The binding site on this bacterial DUF4288 domain-containing protein poses a problem of mixed chemistry. Nonpolar side chains on its strands lie beside acidic residues and a long, partly polar loop, so a binder has to cover oily surface while accommodating charged neighbours. The binder examined here is a helical minibinder of 74 residues.

Target sequence: MNQEVLMPWFAASAIMFVKYKDGKQNGYPVWENVHLIEATTPEEAEQKAIKRAKEDEGDSSGSFVWNDRPATWMFAGIRKILAVSHPDLNGTQFDGAEVTFSEFEVTTEADLNALVNGEDVRILYCAD

Starting binder sequence: SLSVQELLDLIYNVSSELVDQLPEEEWESNIDELVEIAGIRVQGRPFSPRSKGVKEFYKLMVQAIIEKKKKENQ

Predicted starting complex, target first:
Amino acid sequence: MNQEVLMPWFAASAIMFVKYKDGKQNGYPVWENVHLIEATTPEEAEQKAIKRAKEDEGDSSGSFVWNDRPATWMFAGIRKILAVSHPDLNGTQFDGAEVTFSEFEVTTEADLNALVNGEDVRILYCAD
Amino acid sequence: SLSVQELLDLIYNVSSELVDQLPEEEWESNIDELVEIAGIRVQGRPFSPRSKGVKEFYKLMVQAIIEKKKKENQ
């Protein structure tokens, strides 16, 4: 018997990167943000995660700087969506909550795409 | 390394353990301290300035645990 399982919680891994405005992109600083998403299907969870990540794009009205260079946050893709079970706790306040994040760097745009697609890629971990 | 599910369970279990170490009348006044300790226990280090969102998640978890335990004590 095949039946869709209703899973109220998902963990979504959104890949964000720093795009330098000077056009000299000799490396891609990356944040992998892991968010809890309340949804009935993984498809709904992915759409909610995409919307959330796109709202995080930006340059703080032109003031954003990374490594002393003007820059903007860009959304690269949802790397992973996993069903998770949430402890028996009350509250939808967890929807969208950031469970953890990782900060690292990939070297090339091809590496960034491989990361998003869940393929093997070398990364440089940044402390914290 | 932990899967996301294992991390969620660890944050919950550590936070629940820490709340249990205090008498109920001290829970609300110590939420921020409990959150900082939970962060160190789970992550192996204090929250960084870059982890405000993650710290807020821990606070939501501690608050939810407190509310659940108050209900159980009634």

All structures and outcomes described here are computed predictions, and none has been checked by experiment. In the starting model, the binder's helices 1 and 4 rest on a nonpolar patch that includes target Leu36, Val84, Phe94 and Val99, while binder loop residues Arg45 and Arg50 pair with target acids. Each mutant is compared with the parent sequence, meaning the best design up to that point.

The first mutant has methionine in place of binder Leu8, a helix 1 residue that packs against target Leu36, Val84 and Val99. When this mutation is applied, predicted binding persists essentially unchanged, and leucine is kept. Methionine still reaches Leu36 and Val84 but trades Val99 for His86, and binder Leu7 also leaves Val99. A flexible nonpolar chain appears to fill the space about equally well.

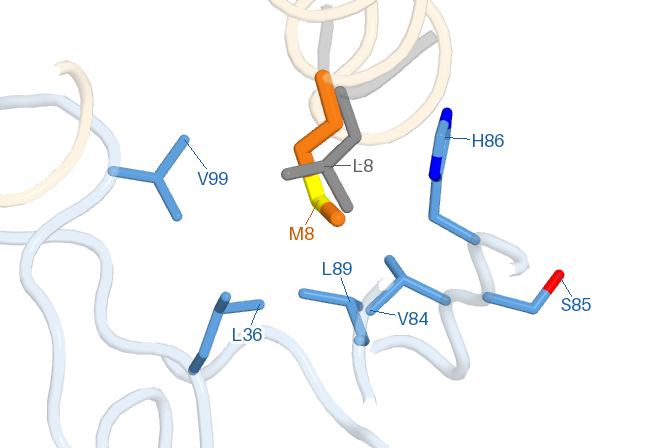
Methionine (orange) in place of binder Leu8 (gray), with target residues in blue, including Leu36, Val84, His86 and Val99. The close-ups each come from a single predicted structure, whose polar contacts are dashed; a bond that most other predictions lack is treated as absent in the text.

In helix 4, asparagine is tried in place of Gly53, which only grazes target Glu98. Under this mutation, the computed affinity moves upward, and Asn53 enters the parent sequence. The new side chain lies against Glu98 and hydrogen bonds to it. The gain plausibly comes from adding contact where there was almost none, and replacing a flexible glycine may also steady the helix.

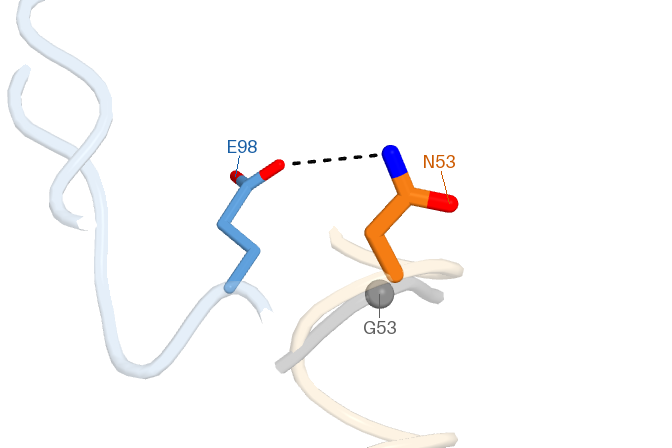
Asparagine in place of binder Gly53, beside target Glu98.

Another mutant carries phenylalanine in place of Leu8, the binder residue seated among target Leu36, Val84 and Val99. By the model's reckoning, it is a weaker binder than the parent sequence, so leucine stays. The ring touches Leu36 and Pro87 but neither valine. Binder Tyr12 also shifts from target His86 and Asp88 to Leu89. A rigid aromatic ring probably fits this space less well than an aliphatic chain and disturbs its neighbours.

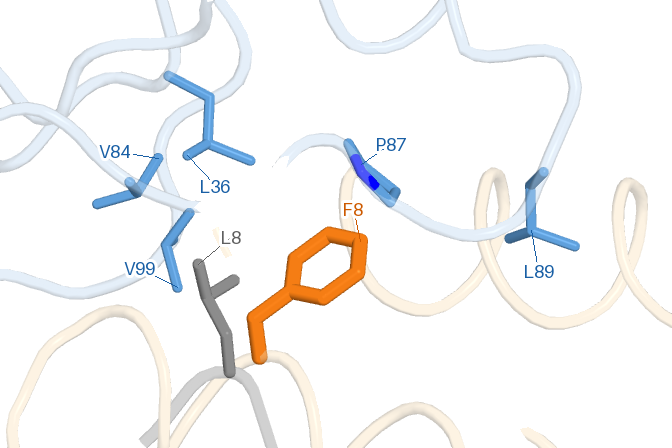
Phenylalanine in place of binder Leu8, with target Leu36, Val84, Pro87, Leu89 and Val99.

One turn along helix 1, phenylalanine is placed at binder Tyr12, which lies against target His86 and Asp88 and hydrogen bonds to the latter. With this mutation applied, binding should strengthen, and Phe12 is carried forward. The ring keeps its packing, although the hydrogen bond disappears and binder Lys68 loses its contact with Asp88. The contacts alone do not explain the gain; possibly the hydroxyl's bond does not repay the cost of shedding water.

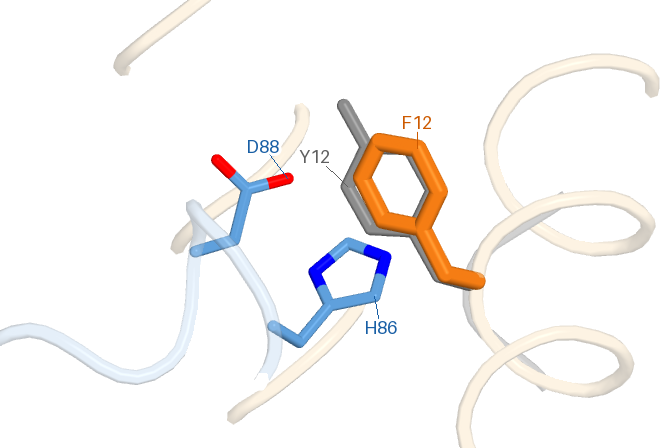
Phenylalanine in place of binder Tyr12, against target His86 and Asp88.

Isoleucine in place of binder Leu8 changes the branching of the side chain that meets target Leu36, Val84 and Val99. The predicted affinity barely moves, and the parent sequence stands. Isoleucine contacts Val84 and His86, giving up Leu36 and Val99, while binder Met61 gains contact with target Phe94. Taken with the methionine and phenylalanine mutants, this suggests that aliphatic character matters more here than the exact set of partners.

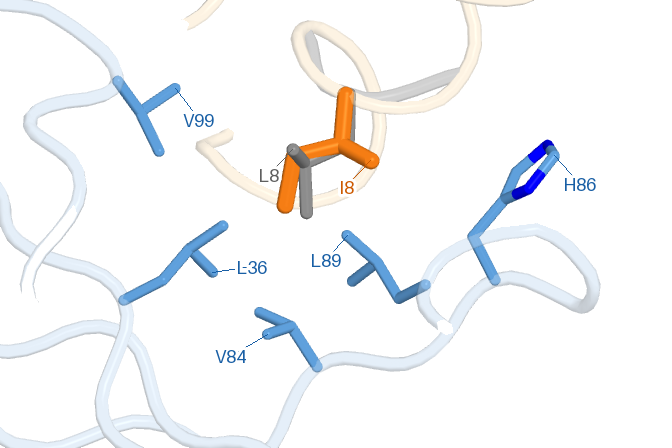
Isoleucine in place of binder Leu8, with target Leu36, Val84, His86 and Val99.

The next mutant has tyrosine in place of Phe57, a helix 4 residue surrounded by target Leu36, Phe94, Ala97 and Val99. The model rates it a stronger binder than the parent sequence, and Tyr57 is adopted. The ring leaves Leu36 but holds its other partners, and the hydroxyl hydrogen bonds to target His86. Elsewhere, binder Phe12 moves from His86 to Pro87, Gln5 packs against Ser85, and Arg45 regains a salt bridge to Asp128, while Leu7 loses Val99 and Leu8 loses Leu36. A polar bond added to largely preserved packing is the likeliest cause, though these adjustments may contribute.

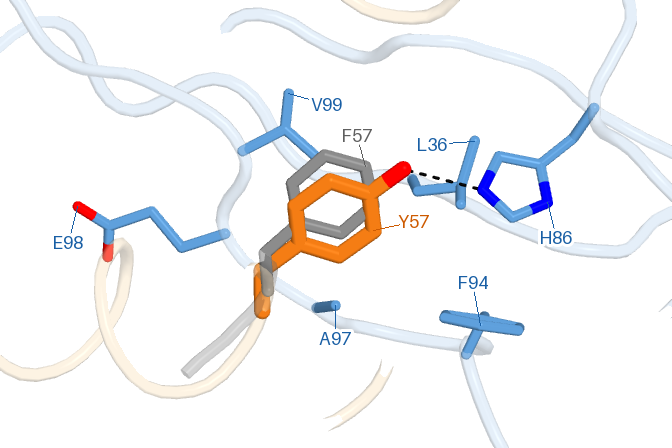
Tyrosine in place of binder Phe57, with target Leu36, His86, Phe94, Ala97 and Val99.

Histidine is then tried in place of binder Asn53, which packs against target Glu98 and hydrogen bonds to it. When this mutation is applied, binding should remain much the same, so asparagine is retained. Histidine preserves the packing without the hydrogen bond. The earlier gain over glycine may therefore owe more to having a side chain against Glu98 than to that particular bond.

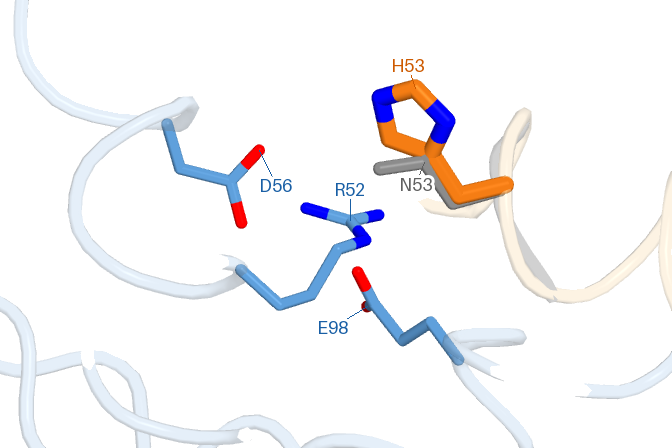
Histidine in place of binder Asn53, near target Arg52, Asp56 and Glu98.

Further along helix 4, arginine is introduced in place of Leu60, which now touches target Thr92 and Phe94. Under this mutation, the modelled affinity holds level, and Leu60 remains. Arginine keeps Phe94, loses Thr92 and hydrogen bonds to the backbone of Gln93. Its hydrocarbon stem seems to stand in for leucine, with the new bond perhaps offsetting the lost packing.

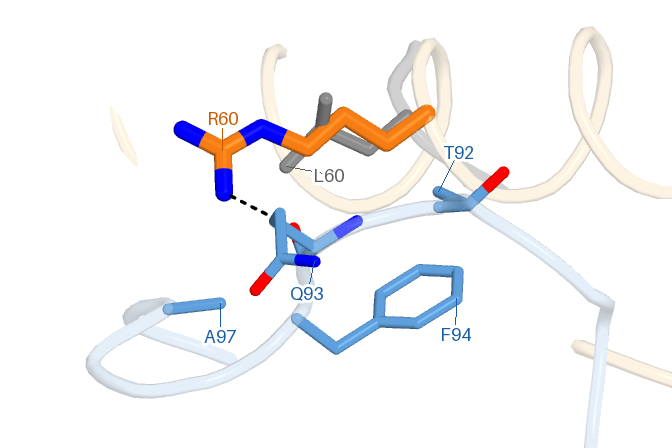
Arginine in place of binder Leu60, with target Thr92, Gln93 and Phe94.

Glutamate in place of binder Lys68 reverses the charge of a helix 4 residue that only brushes target Asp88 and Leu89. By the model's reckoning, this mutant binds as well as the parent sequence, which is left unaltered. Glutamate makes marginal contact with Leu89 alone, and binder Met61 loses its packing on that residue. The position is probably too peripheral for its charge to matter much.

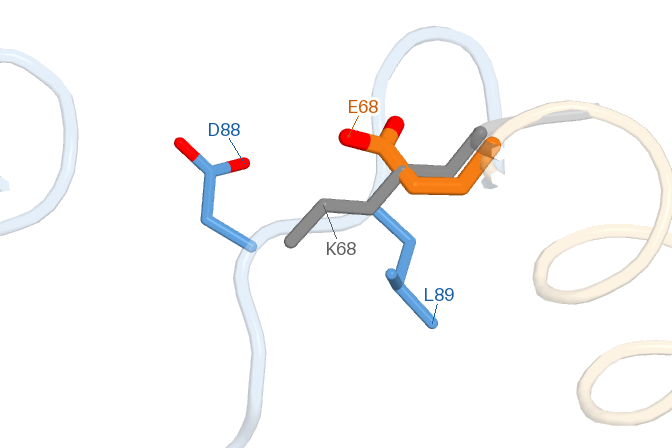
Glutamate in place of binder Lys68, near target Asp88 and Leu89.

A further mutant has leucine in place of Ile65, a helix 4 residue just within reach of target Leu89. With this mutation, predicted binding stays about the same, and isoleucine is kept. Leucine does pack more fully against Leu89, but a small added contact at the rim is apparently worth little.

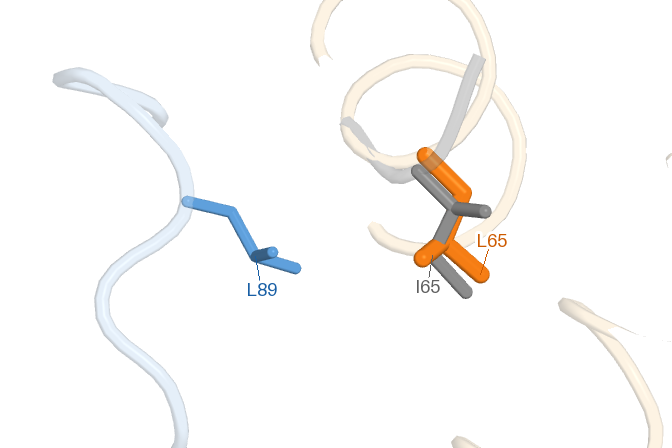
Leucine in place of binder Ile65, beside target Leu89.

Serine in place of binder Glu67 shortens a helix 4 side chain that makes glancing contact with target Asn90. The expected affinity shows no clear movement, and the mutation is not adopted. Serine has no lasting contact with the target, which suggests that the glutamate contributes little to begin with.

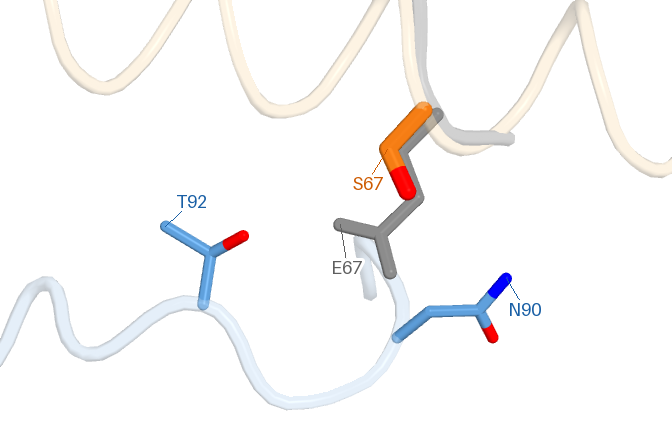
Serine in place of binder Glu67, near target Asn90 and Thr92.

In the binder's loop, lysine is tried in place of Arg45, which packs against target Asp128 and forms a salt bridge with it. The model judges this mutant about as good a binder as the parent sequence, and Arg45 stays. Lysine makes no persistent target contact, so the bridge appears dispensable. Asp128 ends the target chain shown, where mobility and exposure to water could weaken an ion pair.

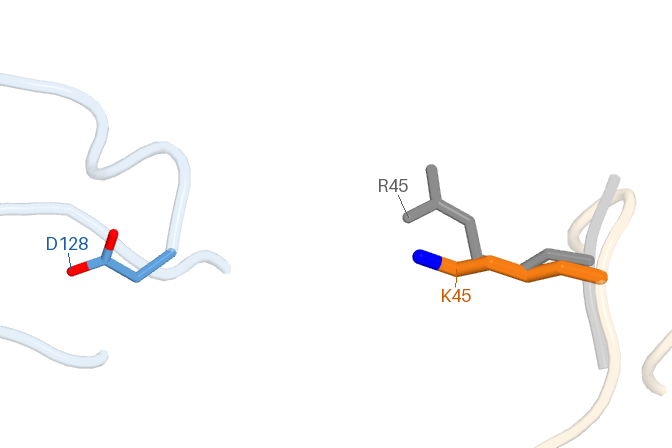
Lysine in place of binder Arg45, near target Asp128.

Leucine in place of binder Lys69 alters a helix 4 position that has no regular contact with the target. When it is applied, binding should be largely unaffected, and lysine is retained. Leucine finds no partner either, so its nonpolar surface presumably has nothing to offer. The salt bridge from binder Arg45 to target Asp128 lapses, again without evident cost.

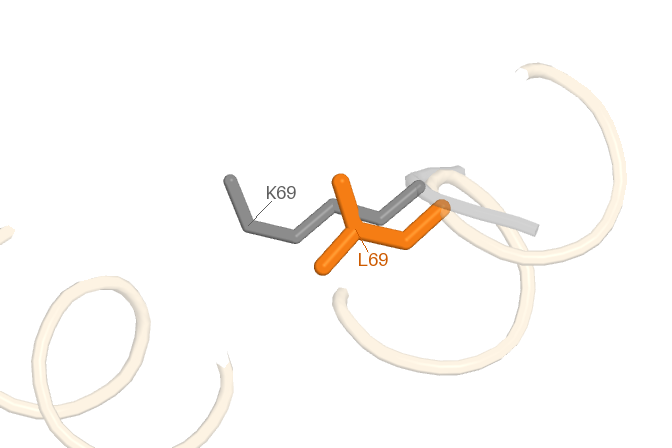
Leucine in place of binder Lys69, with no target residue close enough to be drawn.

Back in helix 1, tyrosine is placed at binder Gln5, which lies against target Val84 and Ser85 and hydrogen bonds to the Ser85 backbone. Under this mutation, the predicted affinity falls sharply, and it is rejected. The model finds no reliable bound arrangement, so new contacts cannot be assigned. A bulky ring probably can neither fit this close to the target's main chain nor reproduce the amide's hydrogen bond.

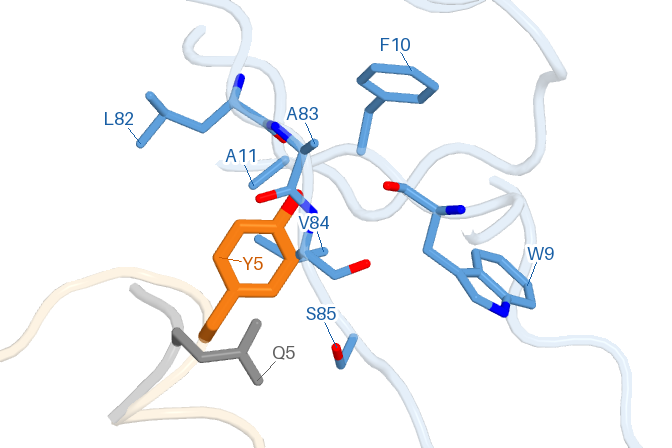
Tyrosine in place of binder Gln5, overlaid on the parent's pose near target Ala83, Val84 and Ser85.

Another loop mutant carries aspartate in place of binder Arg50, which rests on target Trp31 and forms a salt bridge with Glu103. By the model's reckoning, it is a far weaker binder than the parent sequence, and arginine stays. No dependable pose emerges. Aspartate would bring a like charge toward Glu103, and it also lacks the reach and shape with which arginine covers Trp31; either could matter.

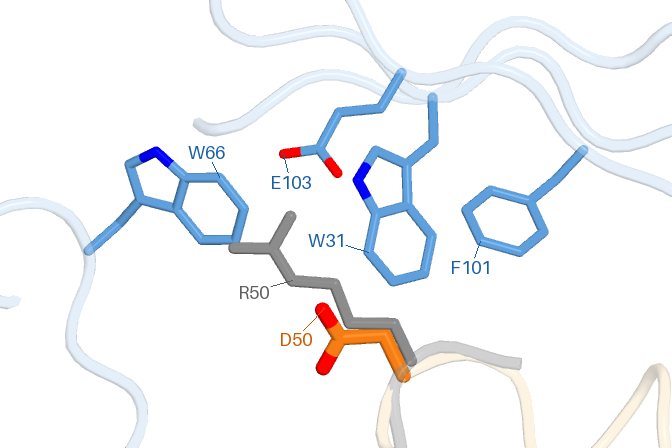
Aspartate in place of binder Arg50, overlaid on the parent's pose with target Trp31, Trp66, Phe101 and Glu103.

At the adjacent loop position, arginine is tried in place of binder Ser51, which sits against target Phe101. With this mutation applied, binding is expected to weaken, so serine is kept. The arginine touches Trp31 and Phe101, hydrogen bonds to Asn33 and forms a salt bridge with Glu98. However, binder Arg50 loses its packing on Trp31, and the Arg45 bridge lapses. Since that bridge seems expendable, displacement of Arg50 is the more likely reason that the added contacts bring a net loss.

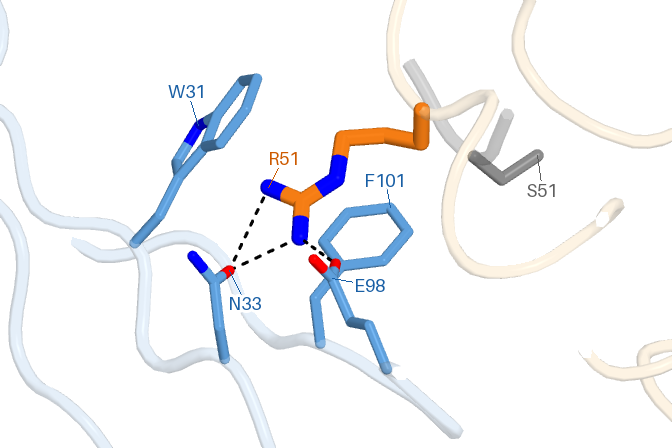
Arginine in place of binder Ser51, among target Trp31, Asn33, Glu98 and Phe101.

Valine in place of binder Ala64 enlarges a helix 4 side chain that now packs against target Leu89 and Thr92. Under this mutation, the computed affinity drops steeply, and alanine remains. The mutant cannot be placed on the target with confidence. The helix probably approaches the target's loop too closely to admit a branched side chain, and valine is also less suited to a helix than alanine.

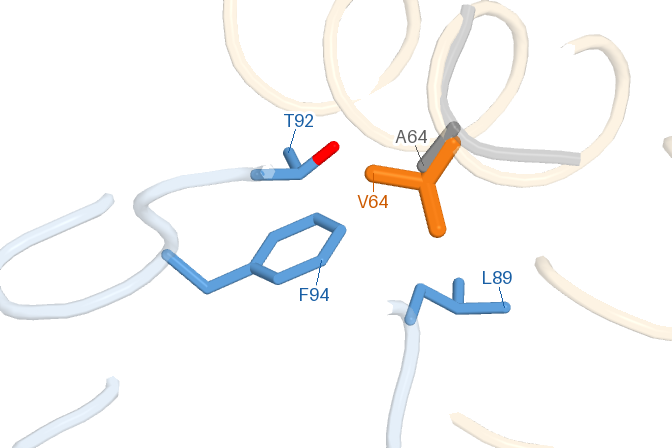
Valine in place of binder Ala64, overlaid on the parent's pose with target Leu89, Thr92 and Phe94.

Lysine in place of binder Arg50 keeps a positive charge at the position that meets target Trp31 and Glu103. The model rates this mutant a much weaker binder than the parent sequence, and Arg50 is retained. As with aspartate, no convincing complex is obtained, so charge alone appears insufficient. Arginine's flat guanidinium group can lie against an aromatic ring while engaging a carboxylate, a combination that lysine probably cannot match here.

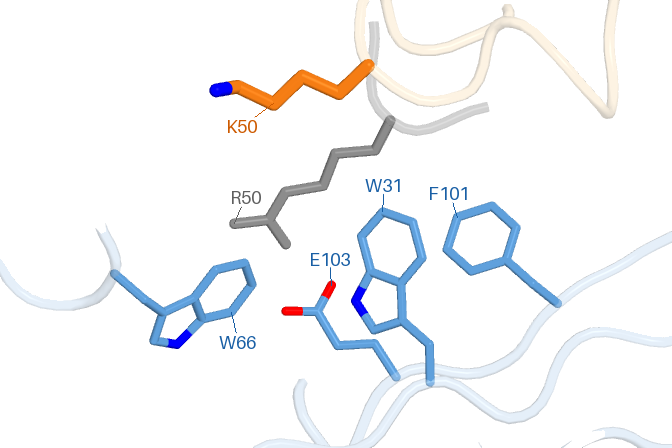
Lysine in place of binder Arg50, overlaid on the parent's pose with target Trp31, Trp66, Phe101 and Glu103.

The best design overall has phenylalanine in place of Tyr12, asparagine in place of Gly53 and tyrosine in place of Phe57. It is predicted to bind far better than the starting design, and its interface is modelled with confidence.

Final binder sequence: SLSVQELLDLIFNVSSELVDQLPEEEWESNIDELVEIAGIRVQGRPFSPRSKNVKEYYKLMVQAIIEKKKKENQ

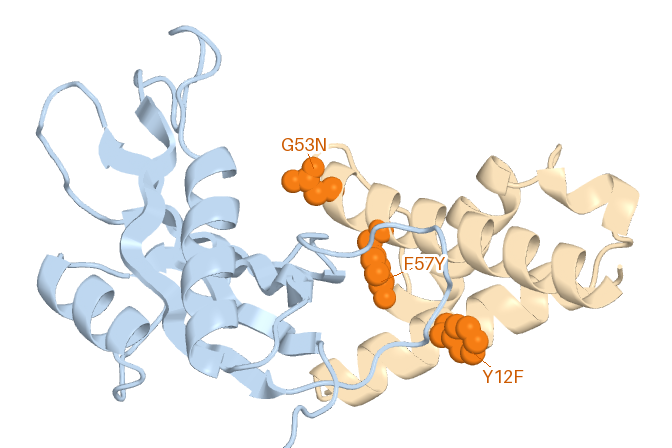
The final complex, with the target in pale blue, the binder in pale orange and the side chains that differ from the start as orange spheres.

For this target, the predictions favor a nonpolar core bordered by precisely placed polar groups. Binder position 8 suits an aliphatic chain against target Val84, and position 12 prefers phenylalanine to tyrosine, ending up against target Pro87 and Leu89. Position 57 favors tyrosine, which covers target Phe94, Ala97 and Val99 while bonding to His86. Position 53 does better with asparagine or histidine against target Glu98 than with glycine. Binder Val4, Leu7, Val54 and Met61 complete the modelled nonpolar face, although their preferences are untested.

The positions most sensitive to the mutations tried are binder Gln5 at the target's Ser85 backbone, Arg50 at Trp31 and Glu103, and the small Ala64 against Leu89 and Thr92. The predictions argue for keeping these residues, with even lysine a poor substitute for Arg50. They also argue against aromatic rings at positions 5 and 8 and against crowding Arg50 with a long side chain at 51. Binder positions 45, 60, 65, 67, 68 and 69 tolerate the substitutions examined, with no clear gain in predicted binding.